Engineer: A valine in one loop of the target, a DUF1488 family protein from Bradyrhizobium sp., is ringed by side chains of a 67-residue minibinder.

The target is: MLTAGQFQDYDFNRMVVRFTMKNDEASVACAISTDAMDALEGSSRTPPDQREQQFLRLLDRIETRAAQKFSAVELEGNPPGVILRAIDFRTPL

The starting binder is: QQQQRRSFADLQDAREYLRGATRQERAQLDALDQLLRAGSITERQARRMLAKIRHYRRLRERAARQQ

The two are predicted to dock like this:
């Protein structure tokens, strides 16, 4: 199970925050879109220098969802890992 | 001498099982192979994840037969 999400950086060109999670002692590359984080907080226009604080505020929800996608083999990216987007946090009707 | 990782052979078996696999299934297998080679998942974890891919395929095939 993935645990211990750690902020890596804000990638402005891709509009994602990159972070790592631990699978035992190994790191797994992850990302969450800024749109997803803004949607989770009901915010808009979060300044770039607030993205780390925003990530840390949402960390519990981010870790939970990333772990779910990882265990469901919903992997993407290079290197492979978990990318979280706004749809990953919406409840389907 | 270092022991070689053995999980690549298990993924080869899975790829043969998934002949006619969707593009998404093939991408999932490739991702698992890369994670395993990098040491980011264990062989046990790779086997469990492979079992999930097989399970989801059976569910899709079952649903397709009922249409």
């Amino acid at each position: 199970m993935l645990t211990a999400g750690q902020f890596q950086d804000y990638d402005f060109n891709r509009m994602v925050v990159r972070f790592t999670m631990k699978n035992d002692e190994a790191s797994v590359a992850c990302a969450i879109s800024t749109d997803a984080m803004d949607a989770l907080e009901g915010s808009s226009r979060t300044p770039p220098d607030q993205r780390e604080q925003q990530f840390l505020r949402l960390l519990d929800r981010i870790e939970t969802r990333a772990a779910q996608k990882f265990s469901a083999v919903e992997l993407e990216g290079n290197p492979p890992g978990v990318i979280l987007r706004a749809i990953d946090f919406r409840t389907p009707l | 001498q270092q022991q070689q990782r053995r999980s690549f052979a298990d993924l080869q078996d899975a790829r043969e099982y998934l002949r006619g696999a969707t593009r998404q299934e093939r991408a999932q297998l490739d991702a698992l192979d890369q994670l395993l080679r990098a040491g980011s998942i264990t062989e046990r974890q790779a086997r469990r994840m492979l079992a999930k891919i097989r399970h989801y395929r059976r569910l899709r095939e079952r649903a397709a037969r009922q249409q």

How do they meet?

Analyst: All the structures and binding effects here are predictions, and nothing is measured. That valine is target Val73. Binder Gln28 and Leu32 reach it from helix 2, and Met49 and Ile53 from helix 3. Helix 2 also lies against target Leu75 and Pro80, while the loop between these helices meets target Asn23 and Phe70.

Engineer: The first step changes the binder by A31F, G39F, K52M and Y56N. What happens?

Analyst: It ranks far worse than the start, with no reliable pose. Binder Ala31 normally sits against target Leu75 and Pro80, where a ring may not fit. Methionine also cannot make binder Lys52's hydrogen bond to the target's Ser71 backbone.

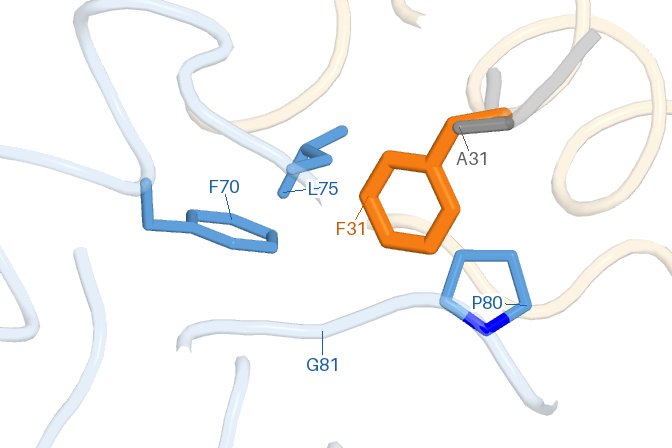
A31F overlaid on the earlier pose, with the old side chain gray, the new one orange, and target Phe70, Leu75 and Pro80 blue. The close-ups each come from a single predicted structure, whose polar contacts are dashed; the description keeps to bonds found in a majority of the models.

Engineer: What about Q34M, S40M, I53W and Y56V?

Analyst: They are predicted to impair binding severely, and the binder's placement becomes uncertain. Binder Ile53 rests on target Val73 beforehand, so tryptophan might crowd that spot, though the four changes cannot be separated.

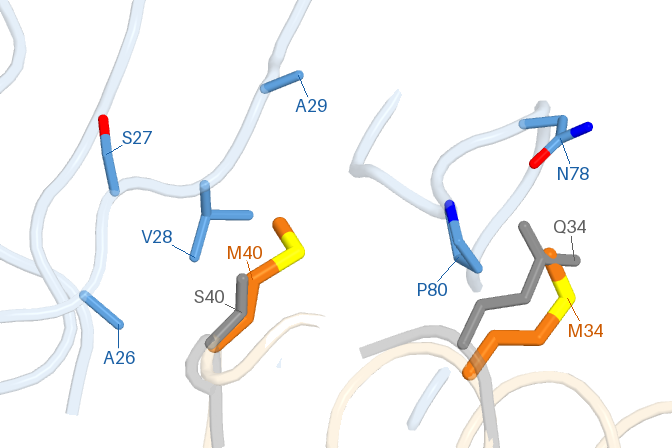
S40M and Q34M near target Ala26, Ser27, Asn78 and Pro80.

Engineer: And L32V, M49L and Y56F?

Analyst: That design ranks far lower. The shorter binder Val32 only grazes target Val73, and binder Lys52 loses its hydrogen bond, leaning on that valine instead. Binder Leu49 keeps methionine's partners and Phe56 settles against target Ala72, apparently without making up the difference.

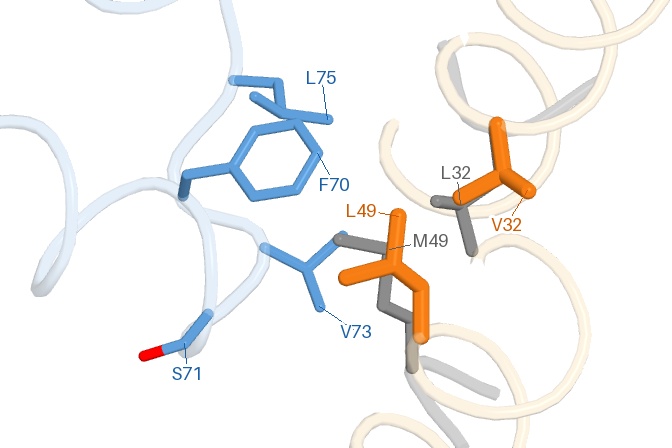
M49L and L32V with target Phe70, Ser71, Val73 and Leu75.

Engineer: How do A31L, L35V, S40T and K52R fare?

Analyst: They give a much poorer predicted binder, without a dependable pose. Binder Ala31 and Leu35 share the surface of target Leu75 and Pro80. Enlarging one and shortening the other may spoil the fit, even though both stay nonpolar.

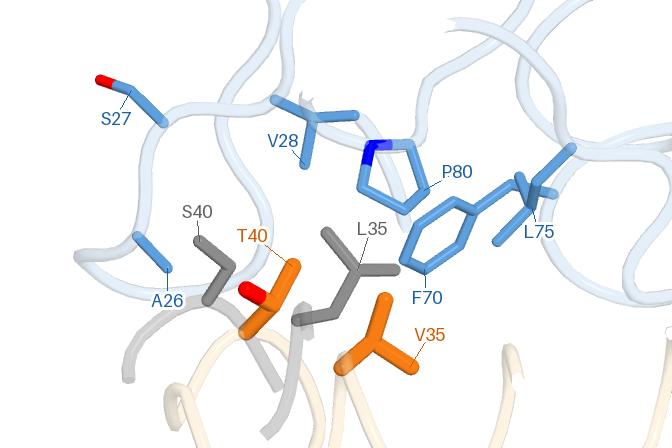
S40T and L35V with target Ala26, Ser27, Leu75 and Pro80.

Engineer: Next come Q34M, M49Y and Y56W.

Analyst: The variant ranks far worse, and its contacts don't explain why. Binder Met34 still meets target Pro80, binder Tyr49 adds target Ser71 to its old partners, and binder Trp56 lies against target Ala72. More contact need not mean a better design.

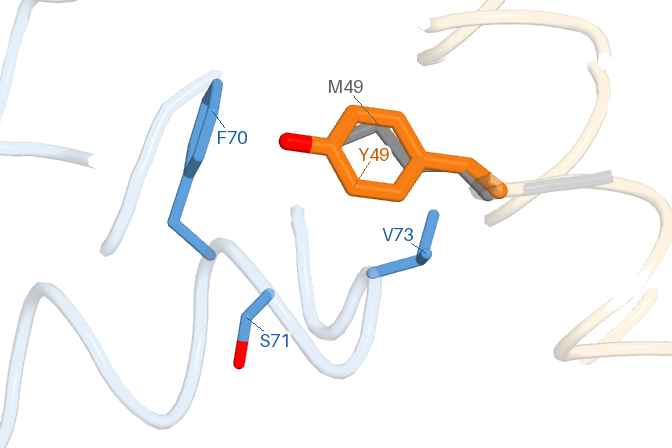
M49Y beside target Phe70, Ser71 and Val73.

Engineer: What do L32M, S40N and Q45M do?

Analyst: They are predicted to diminish binding sharply. Binder Met32 stays on target Val73, and binder Asn40 adds a hydrogen bond to the target's Ser27 backbone. But nonpolar methionine cannot keep the hydrogen bond from binder Gln45, in helix 3, to target Asn23, which may be the greater loss.

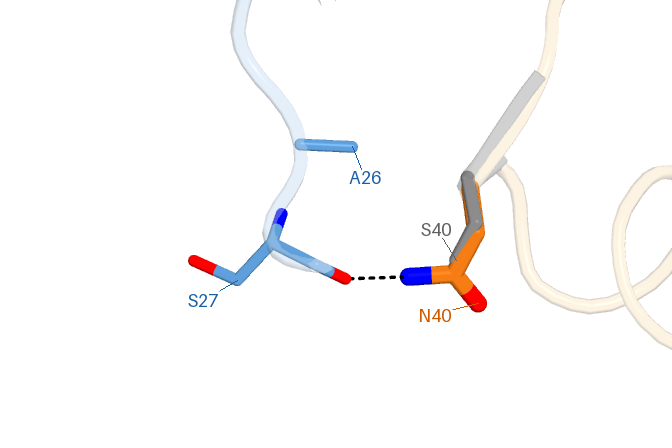
S40N beside target Ala26 and Ser27.

Engineer: Suppose the changes are A31Y, Q34I, L35Y and Q45Y.

Analyst: The result ranks far lower, and no pose can be trusted. Three binder residues touching target Pro80 change at once, two into large rings, so crowding is plausible. The glutamine that bonds to target Asn23 goes too.

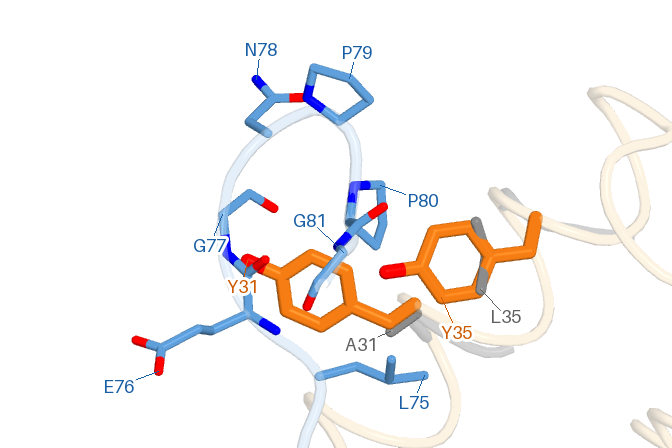
L35Y and A31Y overlaid on the earlier pose, along target Leu75 through Gly81.

Engineer: How about G39R, S40I and T42V in the loop, with I53L?

Analyst: This is a far poorer predicted binder, with no clear placement. Binder Gly39 hardly reaches target Ala26, but glycine permits turns that other residues resist, so the loop may be distorted. Leucine also reshapes a side chain that rests on target Val73.

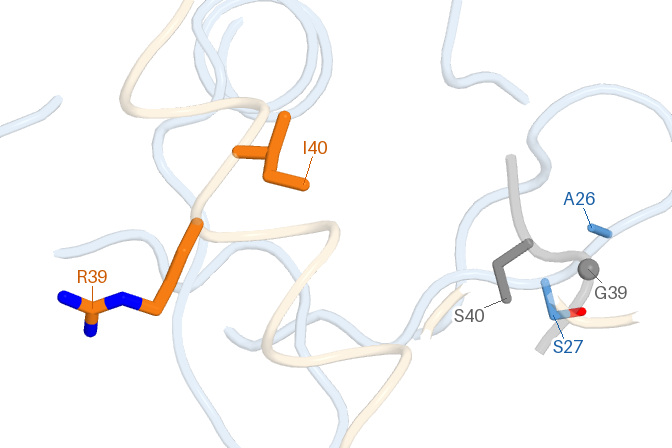
S40I and G39R overlaid on the earlier pose, near target Ala26 and Ser27.

Engineer: And A14V, A38R and S40A?

Analyst: Together they are predicted to improve binding, and this becomes the running best. Binder Ala38, in helix 2, has no steady contact, whereas arginine's long chain reaches target Pro79. Binder Ala40 keeps the hydrogen bond to target Asn23, since the binder's backbone makes it. Val14, in binder helix 1, stays off the target. The new proline contact is a plausible cause, but it isn't isolated.

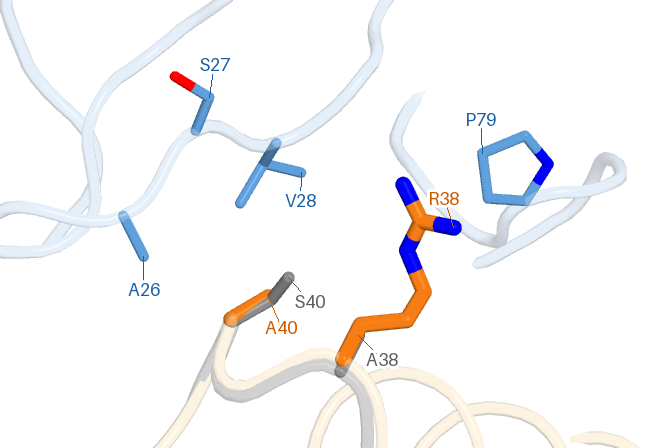
S40A and A38R with target Ala26, Ser27 and Pro79.

Engineer: From there, what of A31N, L32F, M49N and K52I?

Analyst: The design ranks far worse than the running best and adopts a different pose. Binder Asn31 leaves target Leu75 and Pro80, which binder Ile52 now touches. Binder Phe32 and Asn49 still meet target Val73, but the asparagine loses target Phe70. Polar amides probably suit these nonpolar surfaces poorly.

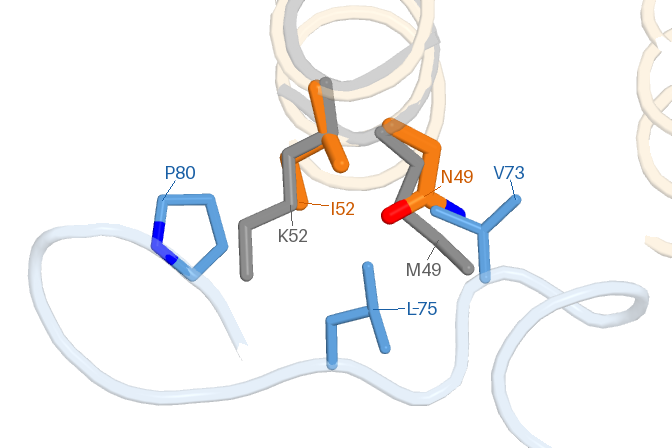
K52I and M49N with target Val73, Leu75 and Pro80, the old binder overlaid on the new pose.

Engineer: What follows from K52V, Y56Q and R57K, all in helix 3?

Analyst: That variant ranks higher, and all three carry forward. Binder Lys52 by now only brushes the target, while compact valine nestles against target Ala72 and Val73. Binder Gln56 trades tyrosine's packing on target Ala72 for a hydrogen bond to its backbone. Either could help. Binder Lys57 makes no steady contact, and Gln28 stops packing against target Val73 but keeps its hydrogen bond there.

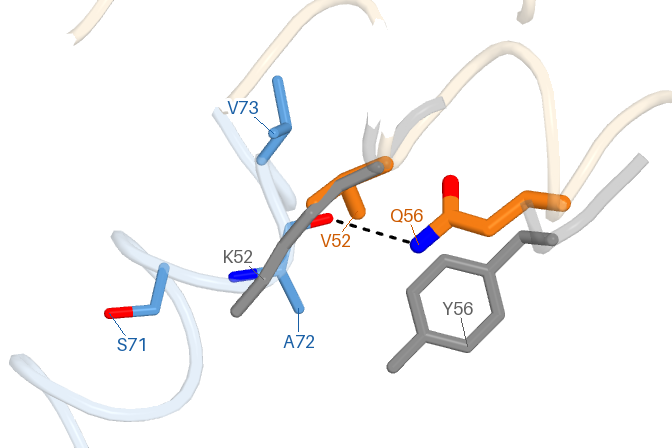
K52V and Y56Q beside target Ser71, Ala72 and Val73.

Engineer: Then L32F, R38T, Q45R and M49E?

Analyst: They are predicted to impair binding greatly, leaving the pose unresolved. Glutamate puts a charge where binder Met49 covers target Phe70 and Val73, which is probably costly. Threonine may also be too short to reach target Pro79.

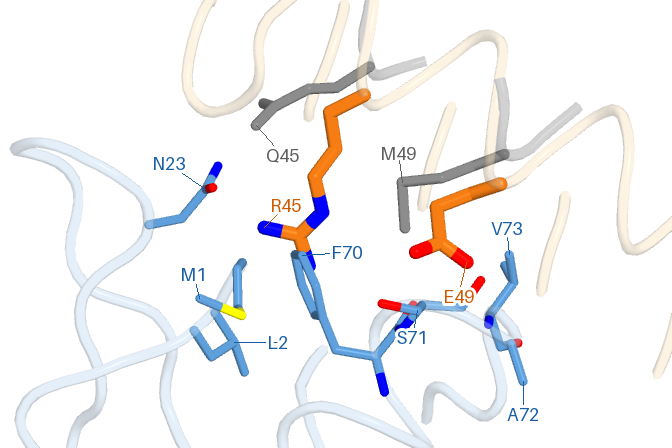
M49E and Q45R overlaid on the earlier pose, near target Asn23, Phe70 and Val73.

Engineer: How does the step with R5G, Q24R, D30S and E61I go?

Analyst: It is predicted to boost binding and gives the new running best. The contacts offer little explanation. None of the four positions has a steady contact beforehand, and afterward only binder Arg24, in helix 2, skims target Glu74. Their opposite charges might help. Meanwhile, binder Leu35 loses a contact with target Phe70.

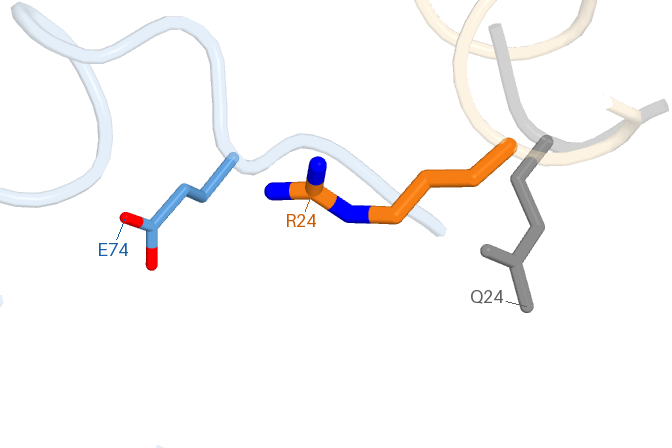
Q24R near target Glu74.

Engineer: What about Q34M, R38E, I41V and Q45W?

Analyst: That combination ranks far lower. Binder Glu38 scarcely reaches target Pro79, and the shortened binder Val41 nearly loses target Phe70. Binder Trp45 lies on that ring, giving up the bond to target Asn23, while binder Met49 comes off it. Binder Val52 loses its packing too, so the disturbance seems to spread along helix 3.

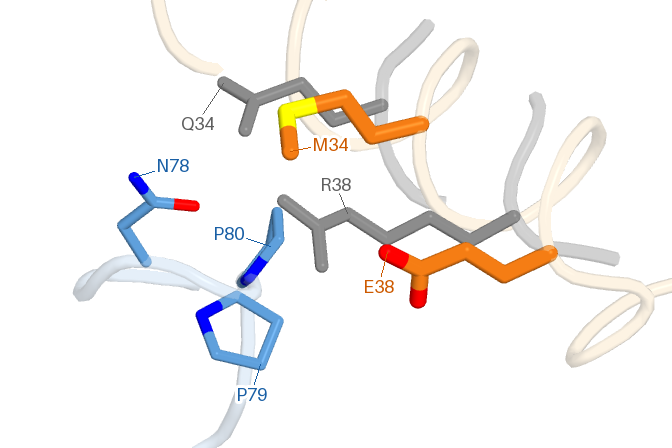
Q34M and R38E with target Asn78, Pro79 and Pro80.

Engineer: And A31F, L32M, Q34L and L35S, all in helix 2?

Analyst: They make a much poorer predicted binder that cannot be placed reliably. The original residues cover target Val73, Leu75 and Pro80. Phenylalanine may overfill the alanine's space, while serine removes leucine's nonpolar bulk beside the proline.

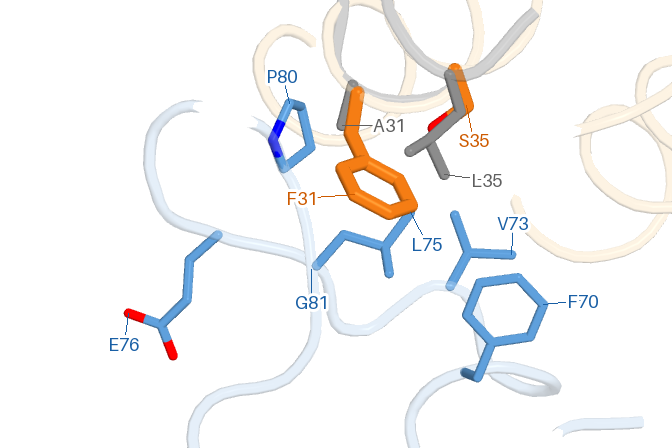
A31F and L35S overlaid on the earlier pose, near target Val73, Leu75 and Pro80.

Engineer: What if A31F comes with Q45A and M49V?

Analyst: The set is predicted to diminish binding heavily, again with no convincing pose. Besides possible crowding at binder position 31, alanine cannot make glutamine's bond to target Asn23, and valine may not span target Phe70 and Val73 as methionine does.

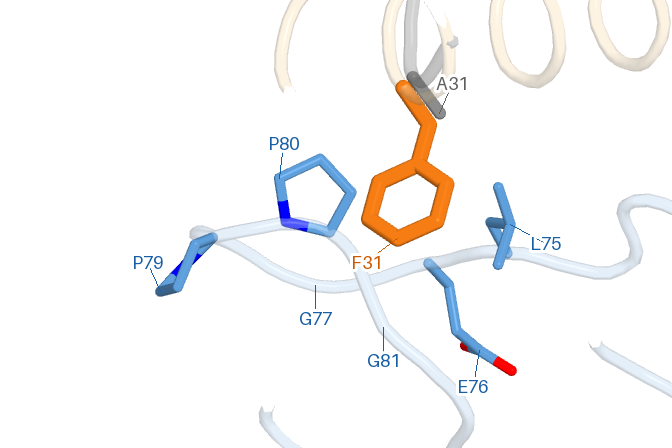
A31F overlaid on the earlier pose, near target Leu75, Pro79 and Pro80.

Engineer: How do A31S, R38E and M49R compare?

Analyst: They rank far worse, and the pose is uncertain. All three put polarity or a new charge against nonpolar target residues. Arginine at binder position 49 fares as badly as glutamate, suggesting that target Phe70 and Val73 welcome neither charge, though neither change appears alone.

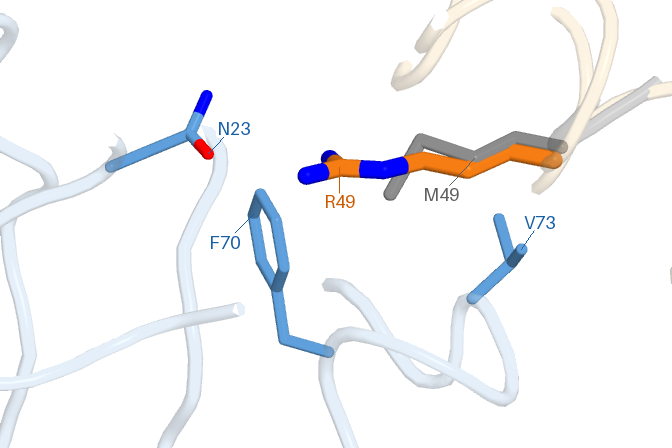
M49R overlaid on the earlier pose, near target Asn23, Phe70 and Val73.

Engineer: And Q28N, L35F, G39R and A40Q?

Analyst: This design ranks far lower, despite added contacts. Binder Asn28 keeps the bond to target Val73, binder Phe35 spreads onto target Phe70 and Leu75, and binder Gln40 bonds to the target's Ser27 backbone. However, binder Arg38 loses target Pro79. That loss, or replacing the loop glycine, may outweigh the gains.

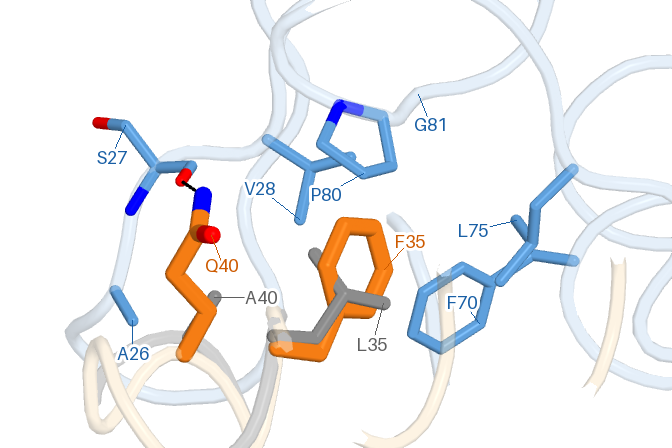
L35F and A40Q with target Ser27, Phe70, Leu75 and Pro80.

Engineer: Which design is best overall?

Analyst: The one combining A14V, A38R and S40A, then K52V, Y56Q and R57K, then R5G, Q24R, D30S and E61I. It ranks far better than the start, and its interface is predicted with confidence.

Its sequence is: QQQQGRSFADLQDVREYLRGATRRERAQLSALDQLLRRGAITERQARRMLAVIRHQKRLRIRAARQQ

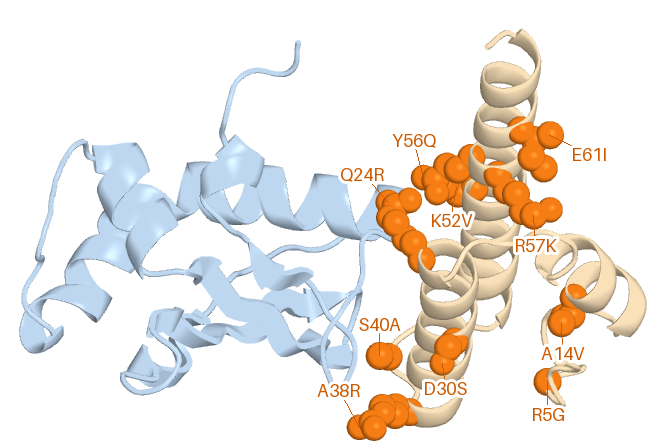
The final complex, with the target pale blue, the binder pale orange, and side chains that differ from the start as orange spheres.

Engineer: So what does this target want from a binder?

Analyst: The predictions favor a close nonpolar fit. Binder Leu32, Met49, Val52 and Ile53 surround target Val73, and binder Ile41 and Met49 cover target Phe70. A small binder Ala31 fits against target Leu75 and Pro80, with binder Gln34 and Leu35 also on that proline and the long Arg38 on target Pro79.

They also favor hydrogen bonds around that core: binder Gln28 and Gln56 to the backbone of target Val73 and Ala72, respectively, and binder Gln45 and the Ala40 backbone to target Asn23.

Because the changes come in groups, single-position lessons are inferences. Still, the predictions argue against bulk or polarity at binder position 31, replacing Gly39, Gln45 or Met49, and adding large rings merely to gain contact.